# Substitutions in a nanobody modelled against Cas2

The target is Cas2 from Candidatus Saccharibacteria, a CRISPR-associated endoribonuclease.

Target sequence: MRMIIFFDLPMTNANERKTYATFRKRLTQEGFVMMQQSVYTKLVLNSTNEKSTHDRIKKIIPENGIVQLLTVTENQFASMEYLAGKYDELSIQNTDRTVIL

The binder, a 125-residue nanobody, starts as: QVQLQESGGGLVQAGGSLRLSCTTSGFTSNTRAISWFRQAPGEEREFVGAIRWRSGRTDYADSVKGRFTISRDNAKNTFYLQMNSLKTEDTAVYYCAALVSNPADVSDDYFTYYWGQGTQVTVSS

The predicted pose of the binder on its target:
Amino acid sequence: MRMIIFFDLPMTNANERKTYATFRKRLTQEGFVMMQQSVYTKLVLNSTNEKSTHDRIKKIIPENGIVQLLTVTENQFASMEYLAGKYDELSIQNTDRTVIL
Amino acid sequence: QVQLQESGGGLVQAGGSLRLSCTTSGFTSNTRAISWFRQAPGEEREFVGAIRWRSGRTDYADSVKGRFTISRDNAKNTFYLQMNSLKTEDTAVYYCAALVSNPADVSDDYFTYYWGQGTQVTVSS
């Protein structure tokens, strides 16, 4: 199974930026890797590992913003197509972040 | 390197309107927002508003909510600050800035601002 987290957090002041950076850091400590800006993924072996990871993520959700979680099968995740890389935010520079597709 | 150039500053009467432009170049996949700040003489730089690069969501300081609007022209890499119902308190040098992330940095220095040169806005009574 693959967990995918999408987030859109405010970044307008120093406290919001620190909250953003802290949440990102905690995701990486949980074994999430960046797929692209504000999109993180983690391989989970079974439903017990998914549930325990989900419960830990719930405890670290920032007060403001949007955080979404989607869990998919490995076959669904492996079927992901990279249809375009036209802009810098979708470019090959994302490969420096160990994107797993 | 992200580069930013403001234009459209000038003198305007209180209650009037002015539109500032921010032309950007050299942005990367790490650009997270375009922000507007202002600084009056002898004061610290104050956040005015921002537009998030990917989502296009806007955020505003309480002092300008309902009077100022940020927009973008996707074709021209240009961002606008529309300022309506101007007050003498809005007199300042206005800066646009790009908020850029560093994904390899796990410290509190994850974000960096790149600044334009500024444009003067003067609101007369």
């Amino acid at each position: 199974m693959r967990m995918i987290i999408f987030f859109d957090l405010p970044m307008t002041n120093a406290n919001e930026r620190k909250t953003y950076a802290t949440f990102r850091k905690r995701l990486t400590q949980e074994g999430f890797v960046m797929m692209q800006q504000s999109v993180y993924t983690k391989l989970v072996l079974n439903s017990t590992n998914e549930k325990s990871t989900h419960d830990r993520i719930k405890k670290i959700i920032p007060e403001n913003g949007i955080v979404q979680l989607l869990t998919v099968t490995e076959n669904q995740f492996a079927s992901m197509e990279y249809l375009a890389g036209k802009y810098d935010e979708l470019s090959i520079q994302n490969t420096d972040r160990t994107v797993i597709l | 390197q992200v580069q930013l150039q403001e234009s459209g500053g000038g003198l305007v009467q209180a209650g009037g309107s002015l539109r500032l432009s921010c032309t950007t170049s050299g942005f990367t996949s790490n650009t997270r927002a375009i922000s507007w700040f202002r600084q009056a003489p002898g004061e610290e730089r104050e956040f005015v508003g921002a537009i998030r690069w990917r989502s296009g969501r806007t955020d505003y300081a309480d002092s300008v909510k309902g009077r100022f609007t940020i927009s973008r022209d996707n074709a021209k890499n240009t961002f606008y600050l529309q300022m309506n119902s101007l007050k003498t308190e809005d007199t300042a040098v206005y800066y646009c800035a790009a908020l850029v992330s560093n994904p390899a940095d796990v410290s509190d220095d994850y974000f960096t601002y790149y600044w334009g040169q500024g444009t003067q806005v003067t609101v007369s009574s």

The site spans target D8 to T12, a helix bearing R17, K18, Y20, A21 and R24, and a strand and loop around M34 and Q37. Numbering is sequential along each chain, with no antibody scheme, and residues belong to the binder unless marked as the target's. All structures and binding outcomes here are computed, not measured. Each variant is built on the best design so far, called the working design, and compared with it.

## L99A+D108M

In CDR3, L99 rests against target M11 and R17, while D108 grazes target K18. Predicted binding for L99A+D108M is weakened relative to the working design. The variant has no reliable placement. Alanine may leave a gap where leucine supplies nonpolar surface, although either substitution could be responsible.

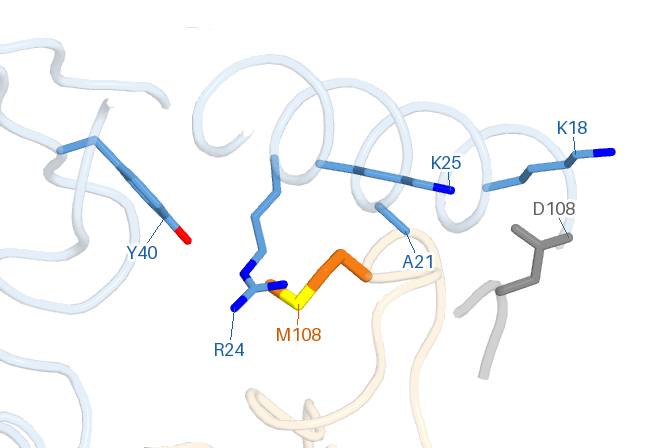
D108M laid onto the earlier design's pose, with the old side chain gray, the new one orange and target residues, including K18, A21 and K25, blue. Each close-up shows one of several predicted models, with close polar atoms joined by dashes; a bond that most other predictions lack is treated as absent in the text.

## Y113D

Y113 in CDR3 lies against target R17 and hydrogen-bonds to it. According to the prediction, Y113D makes the binder worse at holding the target. Its new contacts are uncertain. An acid near arginine looks attractive, but aspartate is short and probably cannot replace the reach and flat surface of tyrosine.

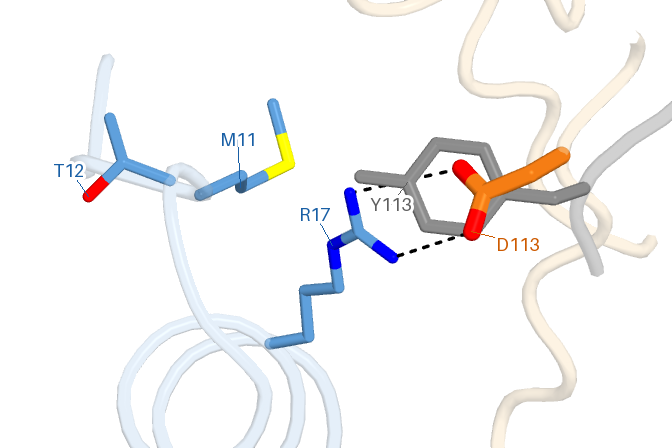
Y113D beside target M11, T12 and R17.

## R54S+L99V

R54 in CDR2 brushes target Q36 and Q37, and L99 meets target M11 and R17. Swapping in R54S+L99V is expected to leave a weaker binder. No dependable pose emerges. Valine remains hydrophobic but reaches less far than leucine, a possible cost that cannot be separated from the loss of R54.

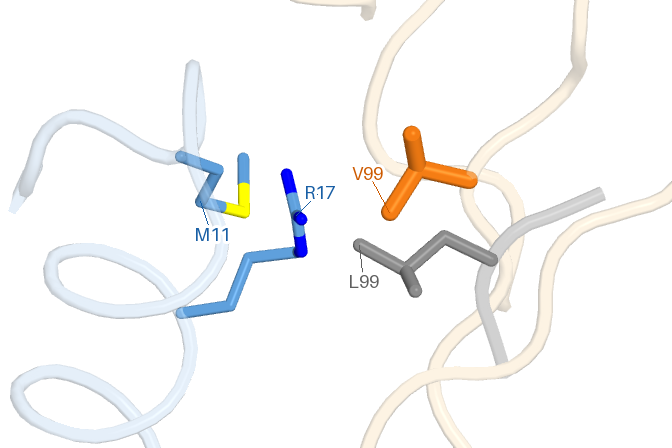
L99V beside target M11 and R17.

## F27Y+F111E

F27 in CDR1 has no consistent target contact, whereas F111 in CDR3 nestles among target M11, R17 and Y20. The computed call for F27Y+F111E is weakened binding. The bound arrangement is unresolved. F111E is the likelier cause, since it puts a carboxylate, which is costly to bury, where a nonpolar ring sat.

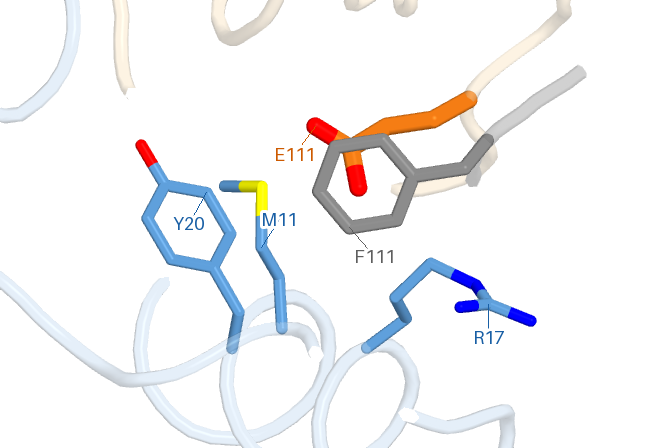
F111E among target M11, R17 and Y20.

## F27W+L99F

This pair enlarges both F27, which lacks a steady partner, and L99, which contacts target M11 and R17. The prediction has F27W+L99F holding the target less well. There is no trustworthy pose to inspect. Phenylalanine may be too bulky for the leucine's space, or tryptophan may disturb CDR1.

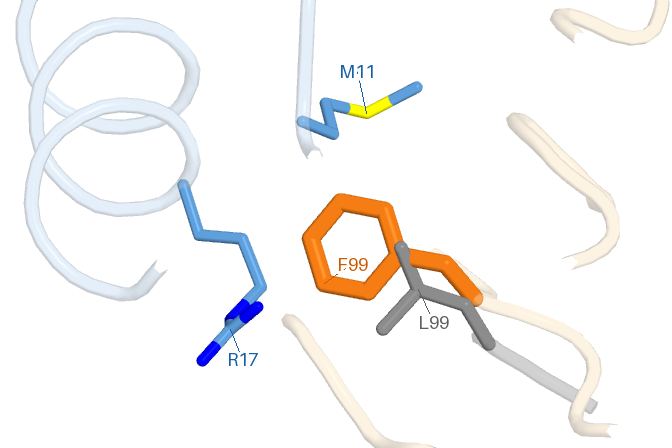
L99F next to target M11 and R17.

## L99F+F111D

L99 and F111 share target M11 and R17 as partners, and F111 also reaches target Y20. Introducing L99F+F111D gives a weaker predicted binder. Its placement is uncertain. A ring at position 99 apparently does not make up for trading the ring at 111 for a charge, and may carry its own penalty.

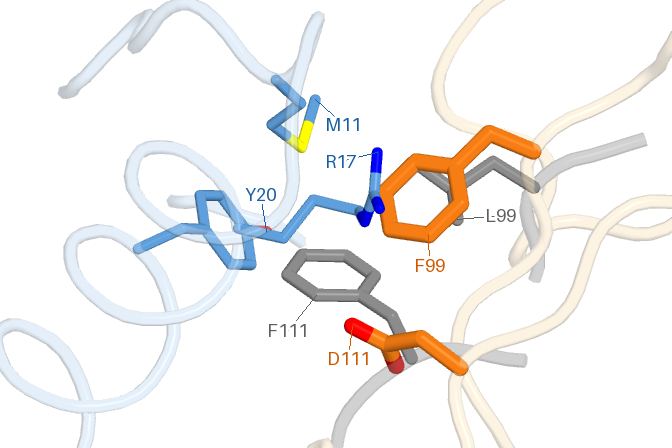
L99F+F111D with target M11, R17 and Y20.

## R54E+F111Y

R54 lightly contacts target Q36 and Q37, while F111 sits against target M11, R17 and Y20. Modelled binding for R54E+F111Y is weakened relative to the working design. New contacts cannot be assigned. The added hydroxyl may fit poorly at 111, or the charge reversal may be unfavorable in a loop that faces acidic target D8.

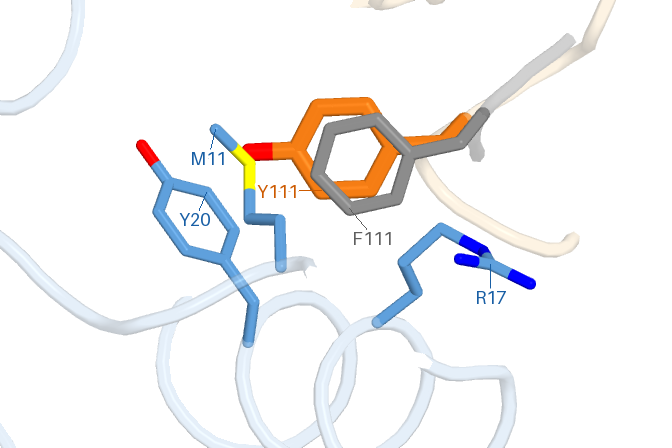
F111Y among target M11, R17 and Y20.

## R32G+R52G

R32 in CDR1 lies along target M11 and Q37 and hydrogen-bonds to target Y20, Q37 and S38. R52 in CDR2 forms a salt bridge with target D8. According to the prediction, R32G+R52G loosens the binder's hold. The variant finds no convincing pose. Glycine removes both side chains and adds backbone freedom, so lost contacts and floppier loops are both plausible causes.

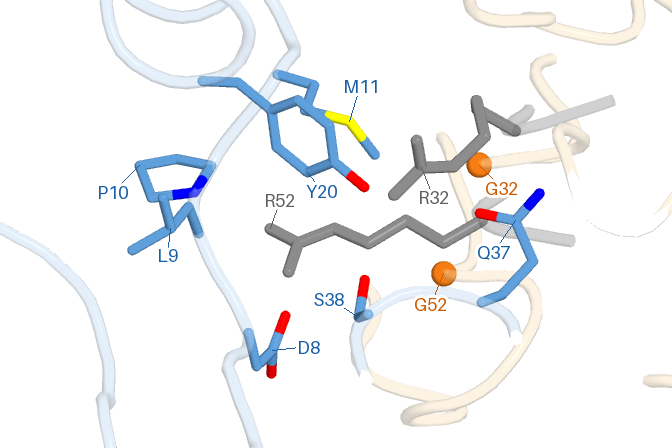
R32G+R52G near target D8, M11, Y20, Q37 and S38.

## A33Q

A33 in CDR1 makes no lasting contact with the target. Swapping in A33Q is expected to leave a stronger binder. Q33 lies against target M11 and hydrogen-bonds to its backbone, while the bond from the D105 backbone to target R24 disappears. Glutamine probably helps by carrying an amide across a gap that alanine cannot span. A33Q enters the working design.

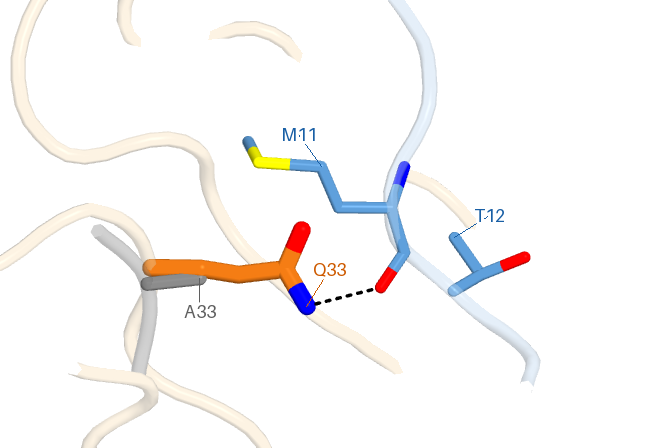
A33Q beside target M11 and T12.

## R32Q+R52L

R32 now rests on target M11, Y20 and Q37 with its hydrogen bonds intact. R52 bridges to target D8 and also contacts target P10 and M11. The predicted call for R32Q+R52L is greatly weakened binding. No reliable complex results. Leucine cannot form the salt bridge and glutamine offers less surface than arginine, though their shares of the loss are unknown.

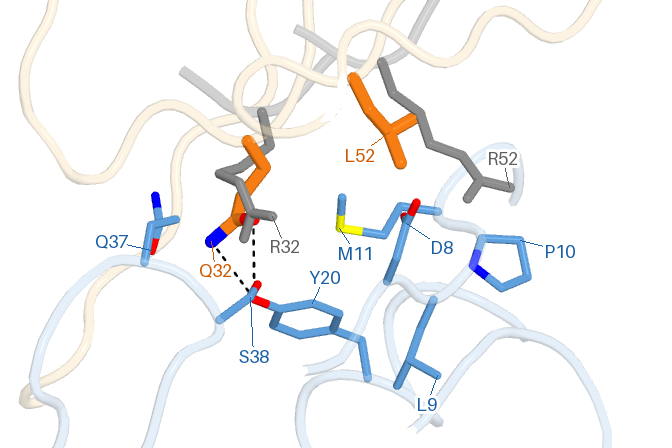
R32Q+R52L near target D8, P10, M11, Y20 and Q37.

## R52G+R54S

R52 pairs with target D8 and leans on target P10 and M11, and R54 now hydrogen-bonds to the backbone of target Q37. In the prediction, R52G+R54S makes the binder worse at holding the target. The new geometry is unclear. Removing both arginines probably deprives CDR2 of reach and of positive charge opposite target D8.

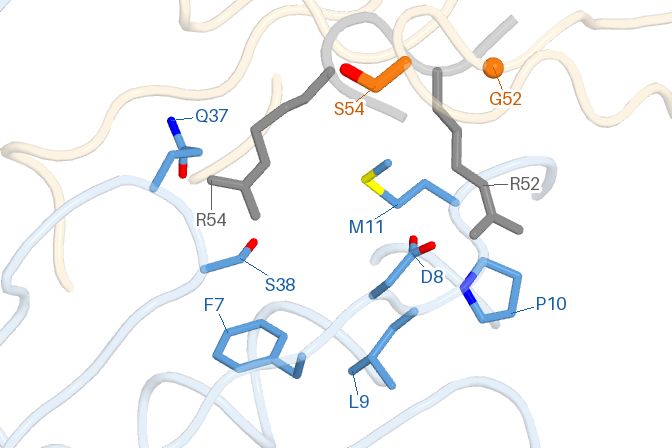
R52G+R54S near target D8, P10, M11 and Q37.

## V106L+Y110M

In CDR3, V106 has no regular target partner, and Y110 covers target Y20, A21 and R24 on the helix. Introducing V106L+Y110M leaves a far stronger predicted binder. M110 keeps the same partners, and L106 just reaches target R24, K25 and T28. The D105 backbone regains its hydrogen bond to target R24, and D108 settles against target K18.

Flexible methionine may let the loop seat better along the helix, or the longer leucine may steady it. Neither is tested alone, and both are carried forward.

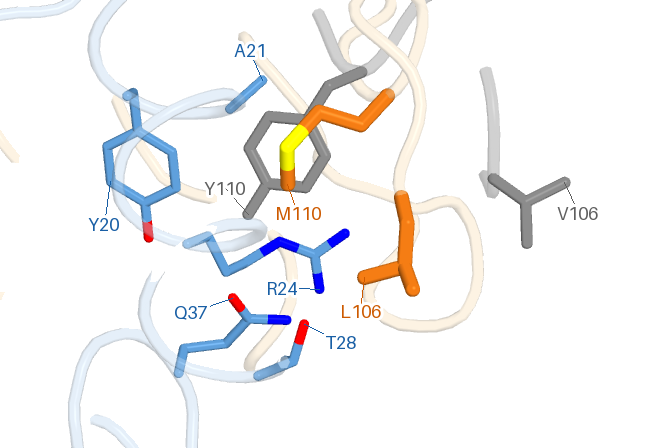
V106L+Y110M beside target Y20, A21, R24 and T28.

## D108M

D108 now sits against target K18. Computed binding for D108M is weakened relative to the working design. M108 still contacts target K18 and adds target T22, so touching more residues does not by itself help. Aspartate's negative charge probably suits the neighboring lysine better than a neutral side chain does.

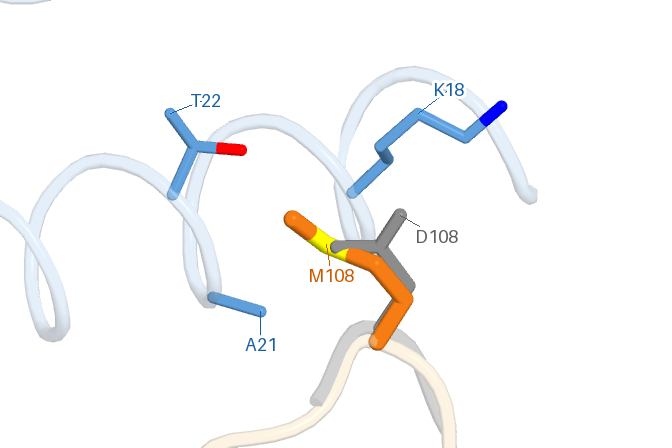
D108M beside target K18, A21 and T22.

## F111D

F111 still occupies the patch formed by target M11, R17 and Y20. According to the prediction, F111D makes the binder far worse at holding the target. No credible pose remains. With this substitution isolated, the likely reading is that the patch needs a broad nonpolar partner, and that nearby target R17 does not make an acid welcome.

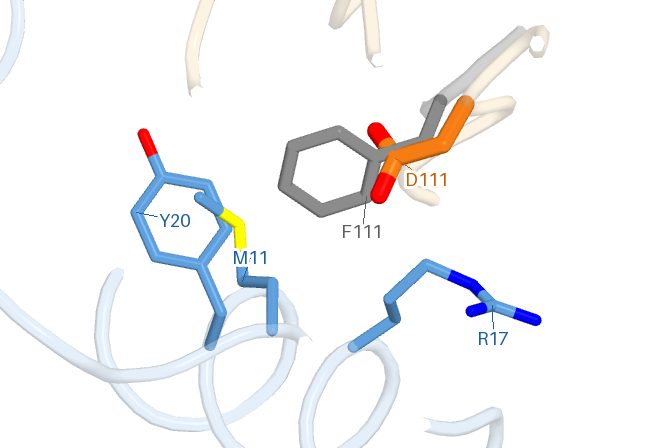
F111D among target M11, R17 and Y20.

## R32M+D105V

R32 lies against target M11, Y20 and Q37 and hydrogen-bonds to target Y20, Q37 and S38. D105 in CDR3 bonds to target R24 through its own backbone. Swapping in R32M+D105V is expected to leave a stronger binder. M32 keeps the packing without the hydrogen bonds, V105 keeps the backbone bond, and R54 loses its bond to target Q37.

Position 32 may depend mainly on packing, which methionine provides without burying a charge, although D105V could also account for the gain. Both join the working design.

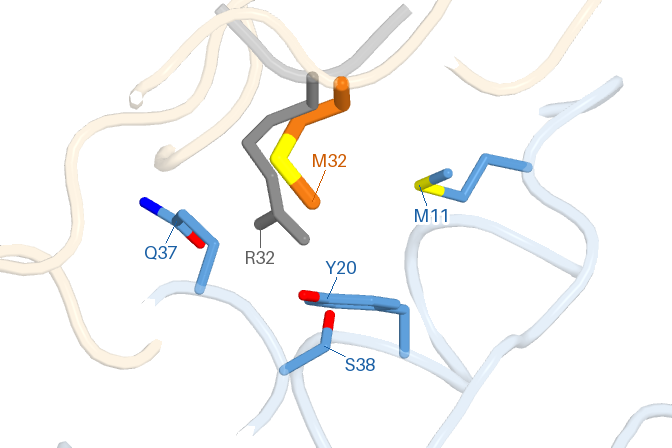
R32M with target M11, Y20, Q37 and S38.

## T31I+S101D

T31 in CDR1 has no persistent contact, and S101 in CDR3 hydrogen-bonds to target Q37. The modelled call for T31I+S101D is weakened binding. D101 gains a salt bridge with target R24, and the I31 backbone bonds to target Q37. However, N30 and position 101 lose their bonds to target Q37, and the P103 backbone loses its bond to target R24. The new interactions seem not to repay those they displace.

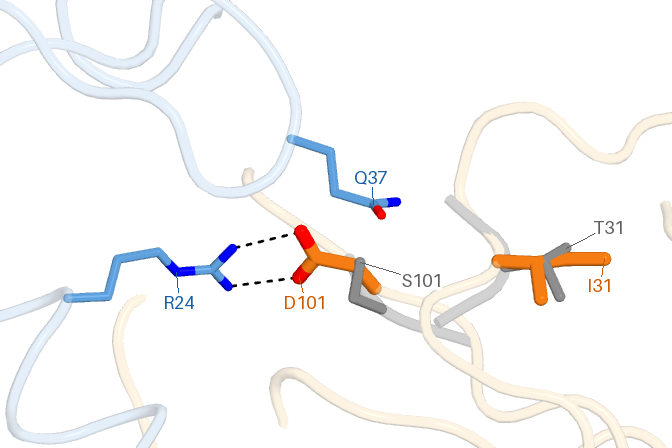
T31I+S101D near target R24 and Q37.

## L99Q

L99 remains against target M11 and R17. The prediction has L99Q making the binder far worse at holding the target. Q99 only skims those residues, even as the N102 backbone gains a bond to target R24 and L106 meets target K25. Glutamine is close to leucine in size, so the loss probably reflects a need for snug hydrophobic contact.

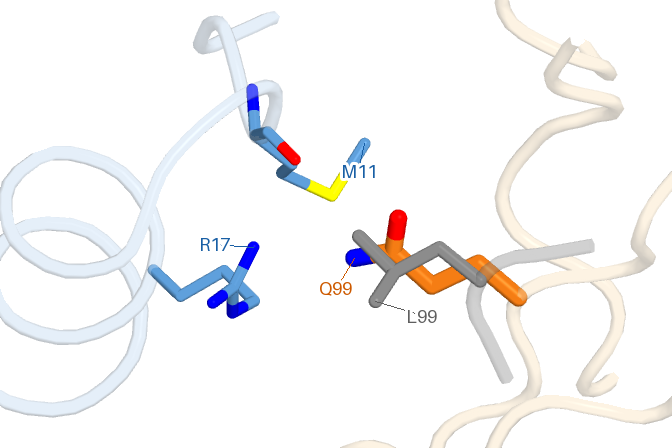
L99Q beside target M11 and R17.

## Q33N+D59Q

Q33 contacts target M11 and bonds to its backbone, while D59 in CDR2 rests on target T12. Introducing Q33N+D59Q gives a weaker predicted binder. N33 scarcely reaches target M11 and loses the bond, while Q59 contacts target P10 and T12. R52 leaves target P10 but bonds to the backbone of target D8, R54 bonds to that of target F7, and Y113 bonds to target R17. Asparagine's shorter reach may outweigh these gains, though D59Q could contribute to the loss.

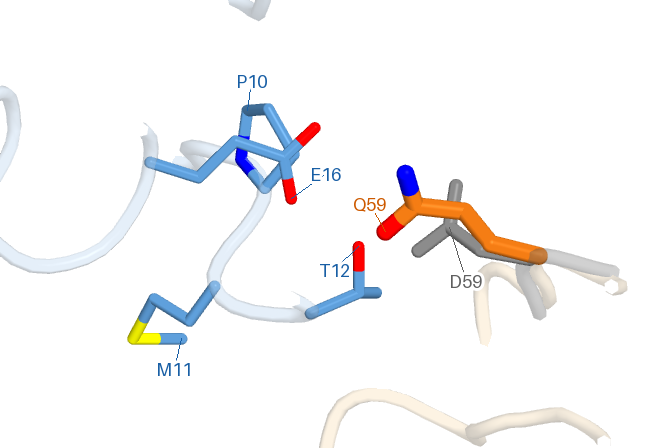
D59Q near target P10, M11, T12 and E16.

## M32Y

M32 lies against target M11, Y20 and Q37. Predicted binding for M32Y is about unchanged relative to the working design. The pose shifts, with Y32 keeping those partners and bonding to the backbone of target L9. R52 trades target P10 for target L9, and the T31 backbone replaces N30 in bonding to target Q37. Gains and losses appear to balance, and M32 stays.

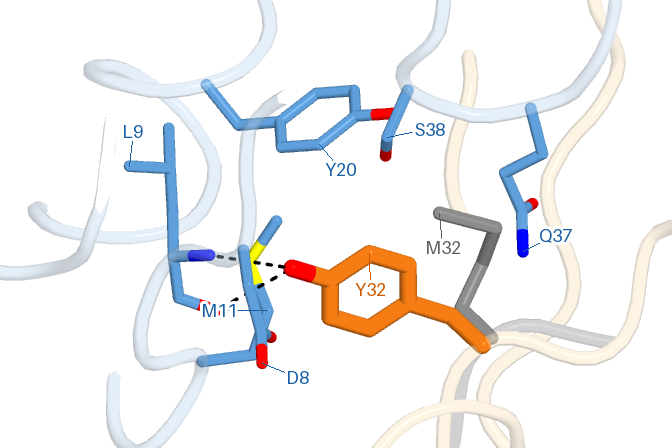
M32Y among target L9, M11, Y20 and Q37.

## R32M+A33Q+D105V+V106L+Y110M

The best design overall carries these five substitutions and is predicted to bind far better than the start.

Final sequence: QVQLQESGGGLVQAGGSLRLSCTTSGFTSNTMQISWFRQAPGEEREFVGAIRWRSGRTDYADSVKGRFTISRDNAKNTFYLQMNSLKTEDTAVYYCAALVSNPAVLSDDMFTYYWGQGTQVTVSS

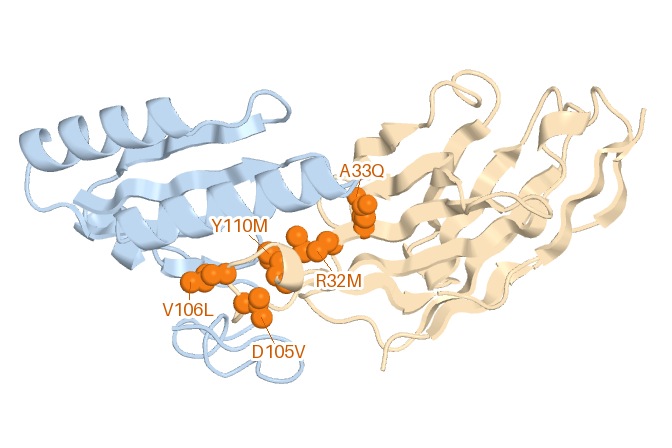
The whole final complex, with the target pale blue, the binder pale orange and the side chains that differ from the start as orange spheres.

## What this target wants from a binder

The predictions favor hydrophobic cover over target M11, R17 and Y20, supplied by L99 and F111. Position 32 adds a large side chain against target M11, Y20 and Q37, with methionine and tyrosine about equal. Along the target helix, the favored arrangement is M110 together with L106, an aspartate at 108 beside target K18, and backbone hydrogen bonds from P103 and V105 to target R24.

Around that core, the favored polar groups have suitable reach and charge. Q33 extends to the backbone of target M11, and N30 and S101 bond to target Q37. Target D8 takes salt bridges from R52 and R57 and a hydrogen bond from S55, though the last two positions are never varied.

The predictions argue most clearly against glutamine at 99 and an acid at 111, and also disfavor aspartate at 113 and methionine at 108. Paired substitutions suggest, less firmly, avoiding a resized L99, a shortened Q33 or the removal of R52. They also caution against adding a salt bridge at the expense of existing hydrogen bonds.